# Designing a minibinder against cytochrome C from Nitrospinota

Target, cytochrome C from Nitrospinota: MRRQRRVRIWVRGIMVFFAGGLFLGSSVWAEESGQCPQPRFTGKAPDAVYNLKNPLEPNPENLSAGEVLFQNRAKPMPCKMCHGVKGDGQGPMSKGFDPPPRNFTCAQTINGVPDGQLFWIIQNGSPGTGMLAFKSLKDDQVWQVVLFIRKLVQP

Starting binder: DDDDDDDDERDERIHQLQMNLIAFLAEFAGPPRAVVRRFMRRVQAADPDDDDKRFAIIAEFARDAGVPAEVLRERRRMYEDAVAMR

Here is the predicted structure of the unmutated complex.
Amino acid sequence: MRRQRRVRIWVRGIMVFFAGGLFLGSSVWAEESGQCPQPRFTGKAPDAVYNLKNPLEPNPENLSAGEVLFQNRAKPMPCKMCHGVKGDGQGPMSKGFDPPPRNFTCAQTINGVPDGQLFWIIQNGSPGTGMLAFKSLKDDQVWQVVLFIRKLVQP
Amino acid sequence: DDDDDDDDERDERIHQLQMNLIAFLAEFAGPPRAVVRRFMRRVQAADPDDDDKRFAIIAEFARDAGVPAEVLRERRRMYEDAVAMR
């Protein structure tokens, strides 16, 4: 069943011009909200940060703090506003973004992303996307959010 | 009666009202991506602890999304009540 493979297709020039025909060829397939996997590349953190491992233990206190930030208290806006309560990339703001928010439930997308890369993106945002820079979060708070994000991955 | 405890409760109520309003605007009005992008830039540039500024940015977002003023009036009243904290 080959229709299940989503392919980003840039179709130009194929949709050739017919007498009275409308342009149909520009089938630009935007990545869908909640897509799994999301193959788009995100700018890499500096090597020193990229290679960091989360220094926090995934104990109940740290996970609870990460959840509270993700769902409710992160400023300027909780992560769930874009990523959704379940982290599936389908929060209330998600349809306004191109590219769509990361789907953290998708193992194929997120398991290959180092802790330091997640940390960097949360602190600095992702230029050219709707992902905010969370400059007001302390380093430990960002690490707590990273711990919580890892709990959202579906087996 | 601790001023810090009262301030924390008020801050949390204000934050939740603003987040609920943003979610309502995004889902109800379905604003164009350009409007959403402008909103996010304004949010990013503002002091995250300046609640009045953020509410003003949200009101701008609502206007840009074409939301009628009467829809916002109830939410503005709720915001102003939360700021006053009785």
């Amino acid at each position: 069943m080959r229709r299940q493979r989503r392919v980003r297709i840039w179709v130009r020039g194929i949709m050739v011009f017919f007498a009275g025909g409308l342009f149909l060829g520009s089938s630009v397939w935007a990545e869908e909200s909640g897509q799994c996997p999301q193959p788009r590349f995100t700018g890499k953190a500096p090597d020193a940060v990229y290679n960091l491992k989360n220094p926090l233990e995934p104990n109940p206190e740290n996970l609870s703090a990460g959840e509270v930030l993700f769902q409710n208290r992160a400023k300027p806006m909780p992560c769930k506003m874009c990523h959704g309560v379940k982290g599936d990339g389908q929060g209330p703001m998600s349809k306004g973004f191109d590219p769509p928010p990361r789907n953290f439930t998708c193992a194929q997308t997120i398991n290959g992303v180092p802790d330091g890369q997640l940390f960097w993106i949360i602190q600095n945002g992702s230029p050219g996307t709707g992902m905010l820079a969370f400059k007001s979060l302390k380093d430990d708070q960002v690490w707590q959010v990273v711990l919580f994000i890892r709990k959202l991955v579906q087996p | 009666d601790d001023d810090d405890d009262d301030d924390d409760e008020r801050d949390e109520r204000i934050h939740q009202l603003q987040m609920n309003l943003i979610a309502f605007l995004a889902e109800f009005a379905g604003p164009p991506r350009a409007v959403v992008r402008r909103f996010m830039r304004r949010v990013q540039a503002a002091d995250p602890d300046d609640d009045d500024k953020r509410f003003a940015i949200i009101a701008e977002f609502a206007r840009d999304a074409g939301v009628p003023a009467e829809v916002l009036r109830e939410r503005r009243r709720m915001y102003e009540d939360a700021v006053a904290m009785r």

All structures and binding changes described here come from computer prediction, and none was measured.

Trial 1. E27W+G30Q was made in the starting binder. E27, in its first helix, lay against target P92, while G30, in the following loop, had no stable contact. Predicted affinity rose, and the variant became the current lead. W27 made no lasting contact and Q30 only grazed target K95, so the new side chains do not explain the gain. Elsewhere, binder F61 reached target M93 as binder A26 eased away from it, and binder H15 gained a hydrogen bond to the backbone of target A74.

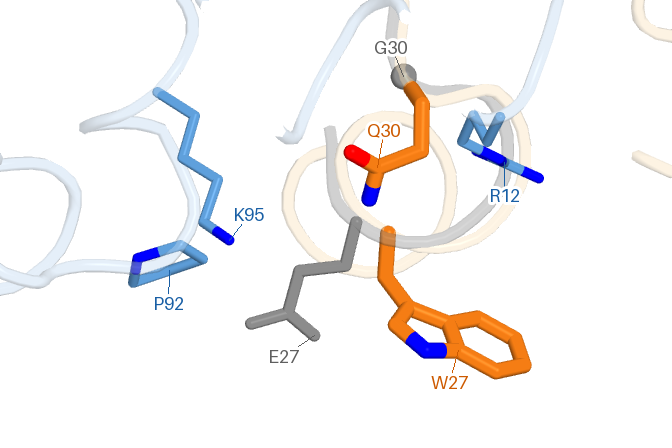
E27W+G30Q with target R12, P92 and K95; in the close-ups, old side chains are gray, new ones orange and target residues blue. These views use one predicted model apiece and draw its polar contacts as dashes; the text goes by what most predictions agree on, which may be fewer bonds.

Trial 2. R37Y+M40Q changed the binder's second helix. R37 had no regular partner, whereas M40 rested on target M77, F97 and L132. The pair was predicted to be very harmful, and the lead was retained. No reliable binding pose emerged. Placing a polar amide among three hydrophobic side chains is the likely cost, though the swaps were not separated.

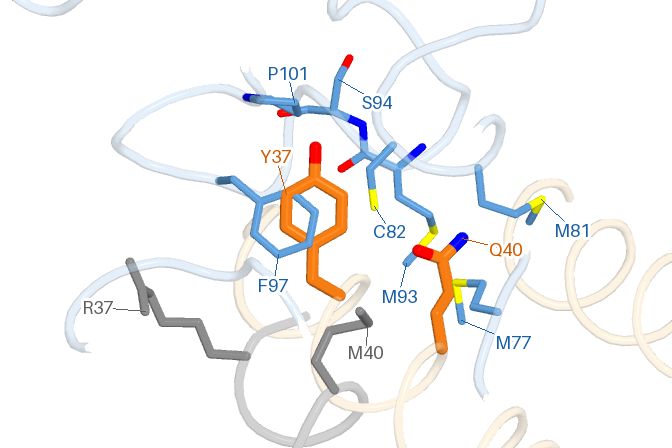
R37Y+M40Q overlaid on the earlier pose, near target M77, M93 and F97.

Trial 3. M40R+Q44Y replaced the same methionine along with binder Q44, which touched target L132 and A133 and hydrogen-bonded to the A133 backbone. Predicted affinity fell sharply, and both swaps were dropped. The binder could not be placed with confidence. Arginine would bring a charge into a hydrophobic patch, and tyrosine lacks glutamine's amide, so either could be responsible.

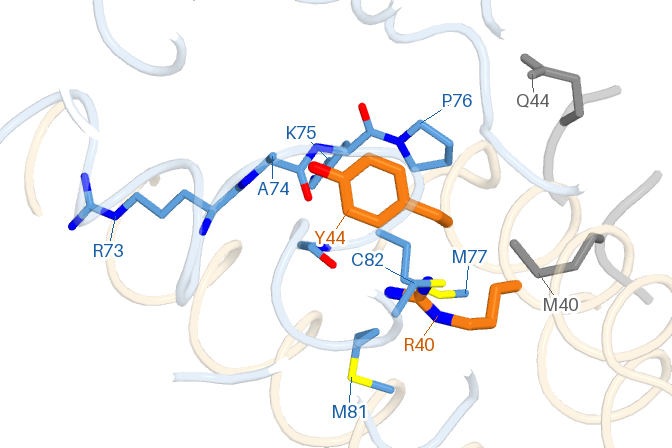
M40R+Q44Y overlaid on the earlier pose, with target residues R73 to P78 among those drawn.

Trial 4. I22F+Q30H altered binder I22, which sat against target M77, M81 and M93, and Q30, at the fringe of target K95. The modelled interface deteriorated greatly, so the lead stayed. H30 still only brushed K95. F22 kept two of the methionines but lost M93, the pose shifted, and binder M19 came off target M77. A rigid aromatic ring probably fitted this cluster less well than isoleucine did.

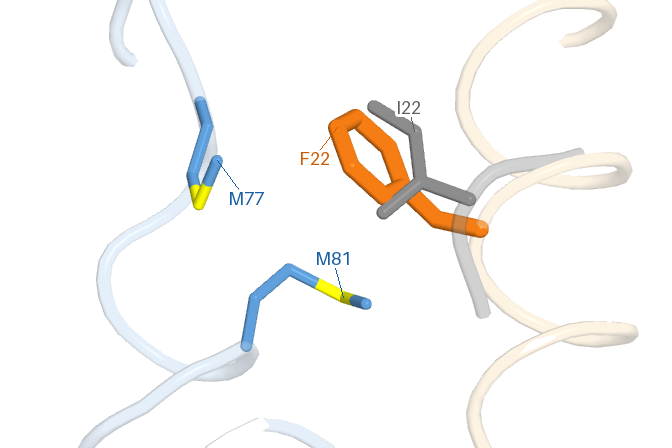
I22F with target M77 and M81, the old binder overlaid on the new pose.

Trial 5. E12H+Q16D lay early in the binder's first helix. E12 formed a salt bridge with target R73, and Q16 just reached target N72. Predicted affinity increased, and these swaps joined those of trial 1 in the current lead. H12 now leaned on R73 while D16 took over the salt bridge. Binder D11 also paired with target K75, and binder H15 traded its hydrogen bond to the target A74 backbone for one to P76. An acid one turn along the helix may have met the arginine more favorably, although neither swap was tested alone.

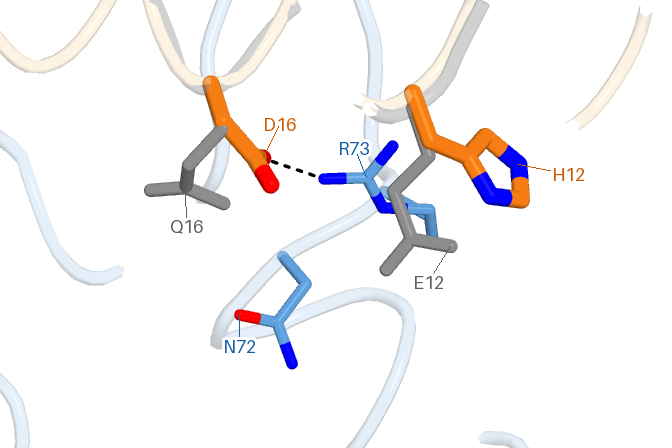
E12H+Q16D with target N72 and R73.

Trial 6. L25I+R33K involved binder L25, which had no steady contact, and R33, which touched target G96 and formed a salt bridge with target D98. The pair was predicted to be harmless but brought no gain, and was not kept. I25 stayed off the target. K33 lay along G96, F97 and D98 without the salt bridge, suggesting that this ion pair was dispensable.

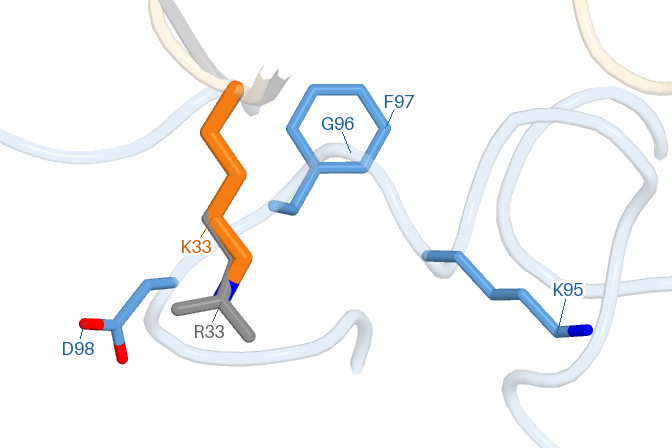
R33K with target K95, G96, F97 and D98.

Trial 7. A23F+F39L exchanged binder A23, which sat on target P92, and F39, which contacted target M93. The swaps were expected to hurt badly and were discarded. The prediction gave no trustworthy pose. Phenylalanine may have been too large for the alanine's place against the proline, or leucine too small to fill the space left by F39.

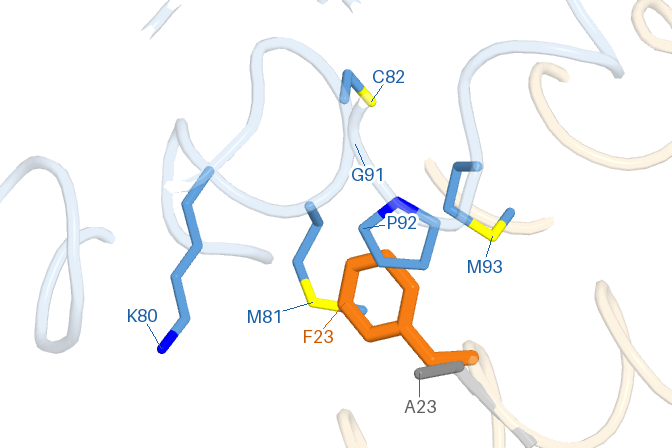
A23F overlaid on the earlier pose, near target M81, P92 and M93.

Trial 8. I22E+A26I returned to binder I22, in the target's methionine cluster, and added A26, which lightly touched target P92 and M93. Predicted affinity decreased steeply, leaving the lead unchanged. I26 settled against M93, but E22 barely reached M77, M81 and M93. A carboxylate is costly to bury without a partner, which probably loosened this hydrophobic contact. The added bulk at binder position 26 may also have contributed.

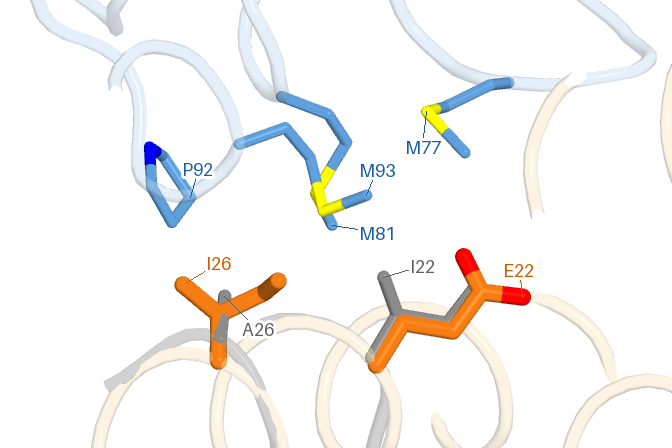
I22E+A26I with target M77, M81, P92 and M93.

Trial 9. H12E+H15F replaced two binder histidines. H12 rested on target R73, and H15 lay against target R73, K75 and P78 while hydrogen-bonding to the backbone of N72 and P76. Predicted affinity held about level, and the lead stayed. E12 regained its salt bridge with R73. F15 covered R73, K75, P76 and P78 without hydrogen bonds, so packing by a flat ring may have been enough here.

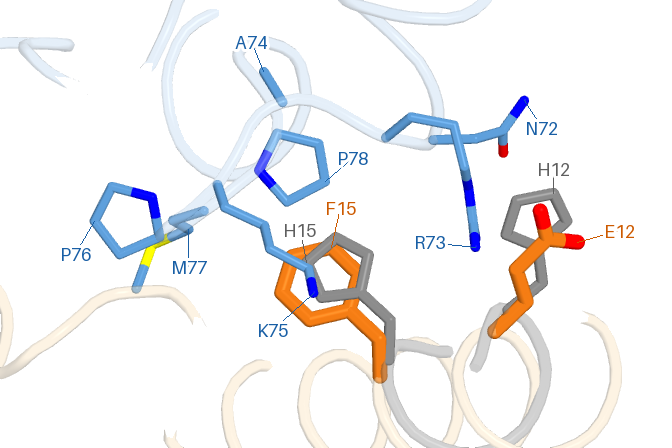
H12E+H15F with the target stretch from N72 to P78.

Trial 10. H15I+V36Q changed that same H15 and binder V36, which lay on target G96 and F97. The modelled interface deteriorated severely, and the variant was set aside. Neither new residue held a stable contact, the pose moved, and binder M19 left target M77 and P78. Branched isoleucine may have been a poor stand-in for a ring, and polar glutamine a poor partner for F97. Their effects could not be told apart.

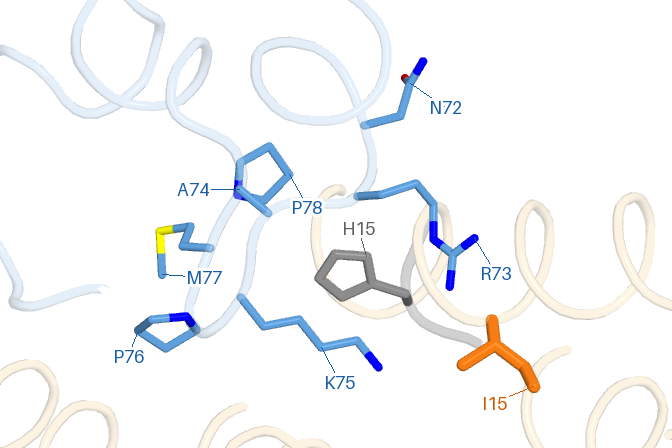
H15I with target residues N72 to P78.

Trial 11. H12E+R54M again removed the histidine on target R73, this time with R54, which skimmed target K75 and P76 from the binder's third helix. The swaps were expected neither to help nor to hurt, and were not adopted. E12 lay against R73 and made a backbone hydrogen bond with it, while M54 only brushed P76. Together with trial 9, this suggested that H12 was not essential when binder D16 was present.

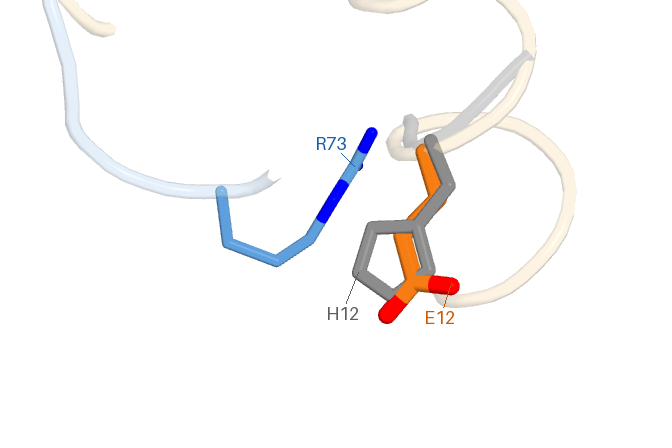
H12E with target R73.

Trial 12. M19P+D51L replaced binder M19, which nestled against target M77, P78 and M81, and D51, which scarcely touched target K75. A large fall in affinity was predicted, so the lead was kept. No credible pose was found. Proline is the likelier cause, since it removes a long hydrophobic side chain and lacks the backbone NH needed in the middle of a helix.

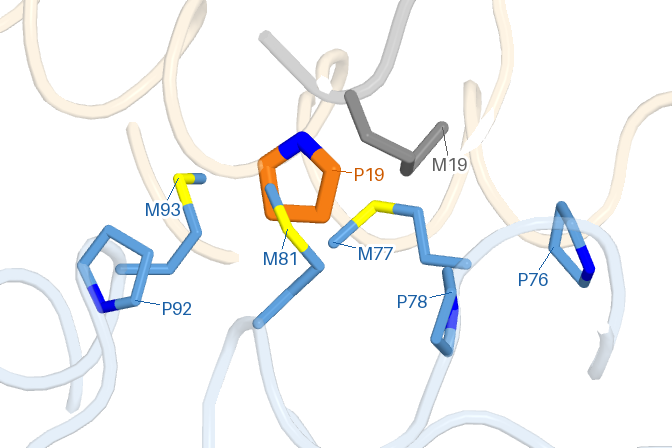
M19P overlaid on the earlier pose, near target M77, P78 and M81.

Trial 13. Q30P+Q44L altered two binder glutamines, Q30 near target K95 and Q44 on target L132 and A133. The combination was predicted to be strongly harmful and was not carried forward. The binder's placement became uncertain. A leucine side chain cannot hydrogen-bond to the A133 backbone, and proline could have distorted the binder's loop, so the cause remained open.

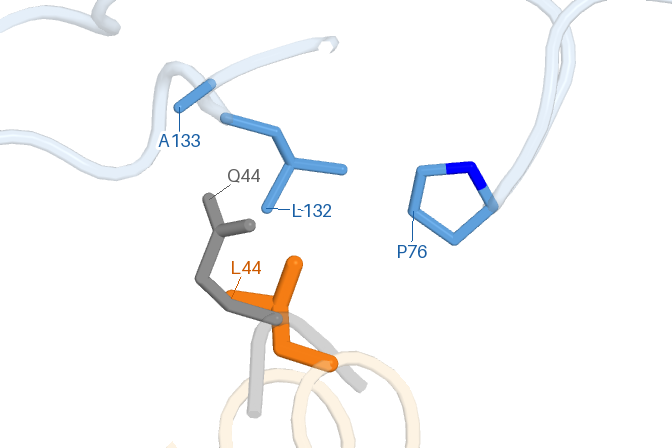
Q44L with target P76, L132 and A133.

Trial 14. A26Y+Q44N enlarged binder A26, at the edge of target P92 and M93, and shortened Q44, the partner of target L132 and A133. Predicted affinity dropped a long way, and the lead stood. Y26 packed against P92 and M93, and N44 kept the hydrogen bond but no longer packed on A133. Binder A23 lost target P92, binder V36 lost target F97, and the salt bridge from binder R33 to target D98 broke. The tyrosine may have wedged the surfaces apart, or the shorter amide may have strained the fit.

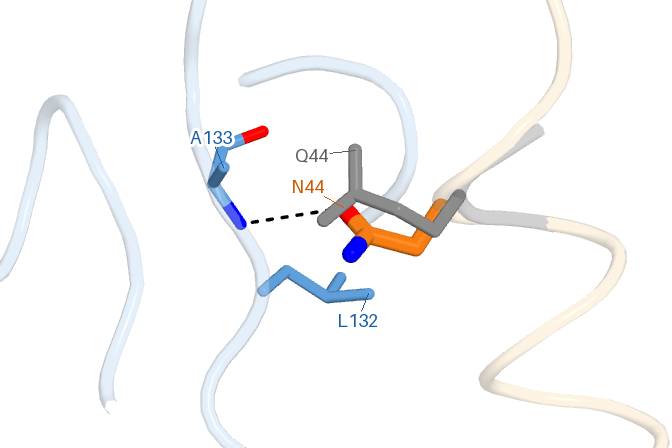
Q44N with target L132 and A133.

Trial 15. D49M+D51S removed two binder acids near target K75. D49, in a loop, formed a salt bridge with it, while D51 hardly reached it. The modelled interface was essentially unchanged, and the lead remained. M49 lay against the lysine and S51 made no stable contact. The bridge was apparently replaceable, perhaps because binder D11 still paired with K75.

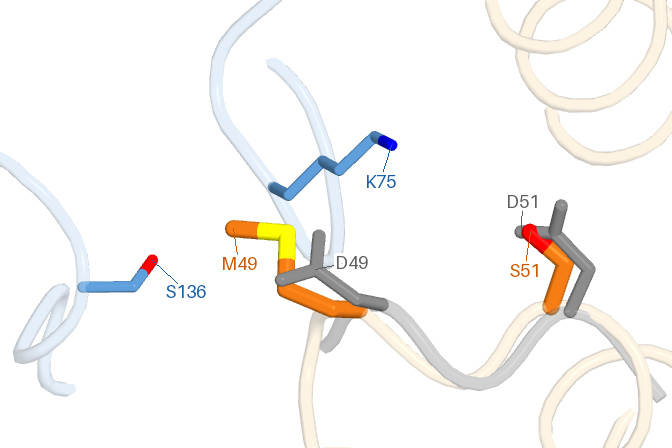
D49M+D51S with target K75 and S136.

Trial 16. H15Y+R33I replaced binder H15, on the target stretch from N72 to P78, and R33, which touched target G96 and paired with D98. Predicted affinity barely moved, and neither swap was kept. Y15 rested on K75 and P78 and hydrogen-bonded to the backbone of A74, P76 and M77, while I33 touched only G96. Once again, a ring seemed sufficient at binder position 15, and the D98 salt bridge seemed optional.

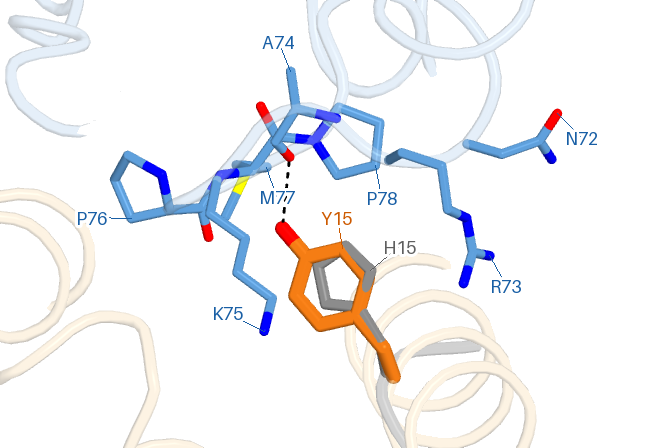
H15Y with the target segment N72 to P78.

Trial 17. A26L+R33N revisited binder A26, beside target P92 and M93, and R33, on target G96 and D98. The pair was expected to hurt and was dropped. L26 contacted M93, and N33 touched G96 and hydrogen-bonded to the backbone of target K95. Binder M19, however, lost target M77 and M81. Since position 33 had tolerated other swaps, bulk at 26 is the more plausible cause, though this was not isolated.

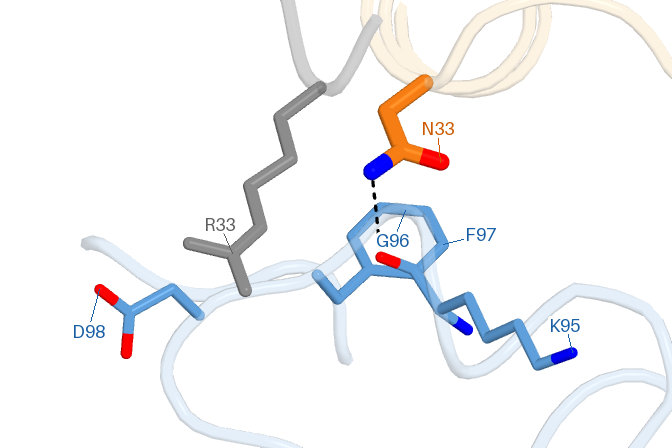
R33N with target K95, G96, F97 and D98.

The best design overall was the lead from trial 5, carrying E12H+Q16D+E27W+G30Q. Its predicted affinity was far higher than that of the starting binder, and its interface was modelled with confidence.

Final binder: DDDDDDDDERDHRIHDLQMNLIAFLAWFAQPPRAVVRRFMRRVQAADPDDDDKRFAIIAEFARDAGVPAEVLRERRRMYEDAVAMR

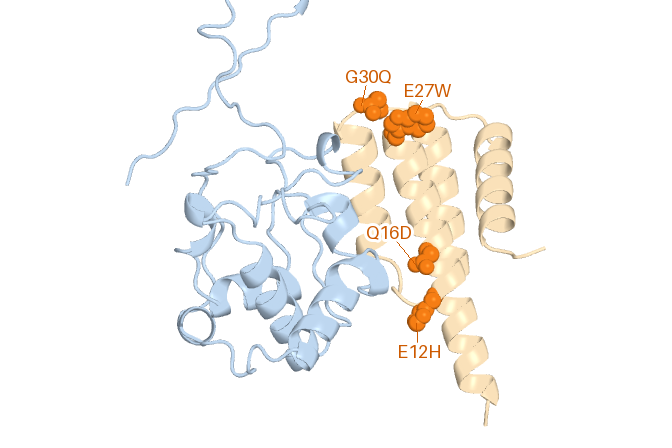
The final complex, with the target pale blue, the binder pale orange and side chains that differ from the start as orange spheres.

For this target, the predictions favor a hydrophobic center: binder M19, I22, V36, F39 and M40, supported by F61, covering target M77, M81, M93, F97 and L132. Beside it, they favor small residues at binder positions 23 and 26, near target P92, and glutamine at 44 for the target A133 backbone. Position 15 appears to need a ring, whether histidine, phenylalanine or tyrosine, and an acid at 16 suits target R73. Binder positions 12, 33, 49, 51 and 54 were more forgiving. W27 and Q30 came with a predicted gain that their own contacts did not explain.

The predictions argue against polar or charged residues in the hydrophobic center, extra bulk at binder positions 22, 23 or 26, and proline in the first helix. Because every trial combined two swaps, these preferences remain inferences about individual positions.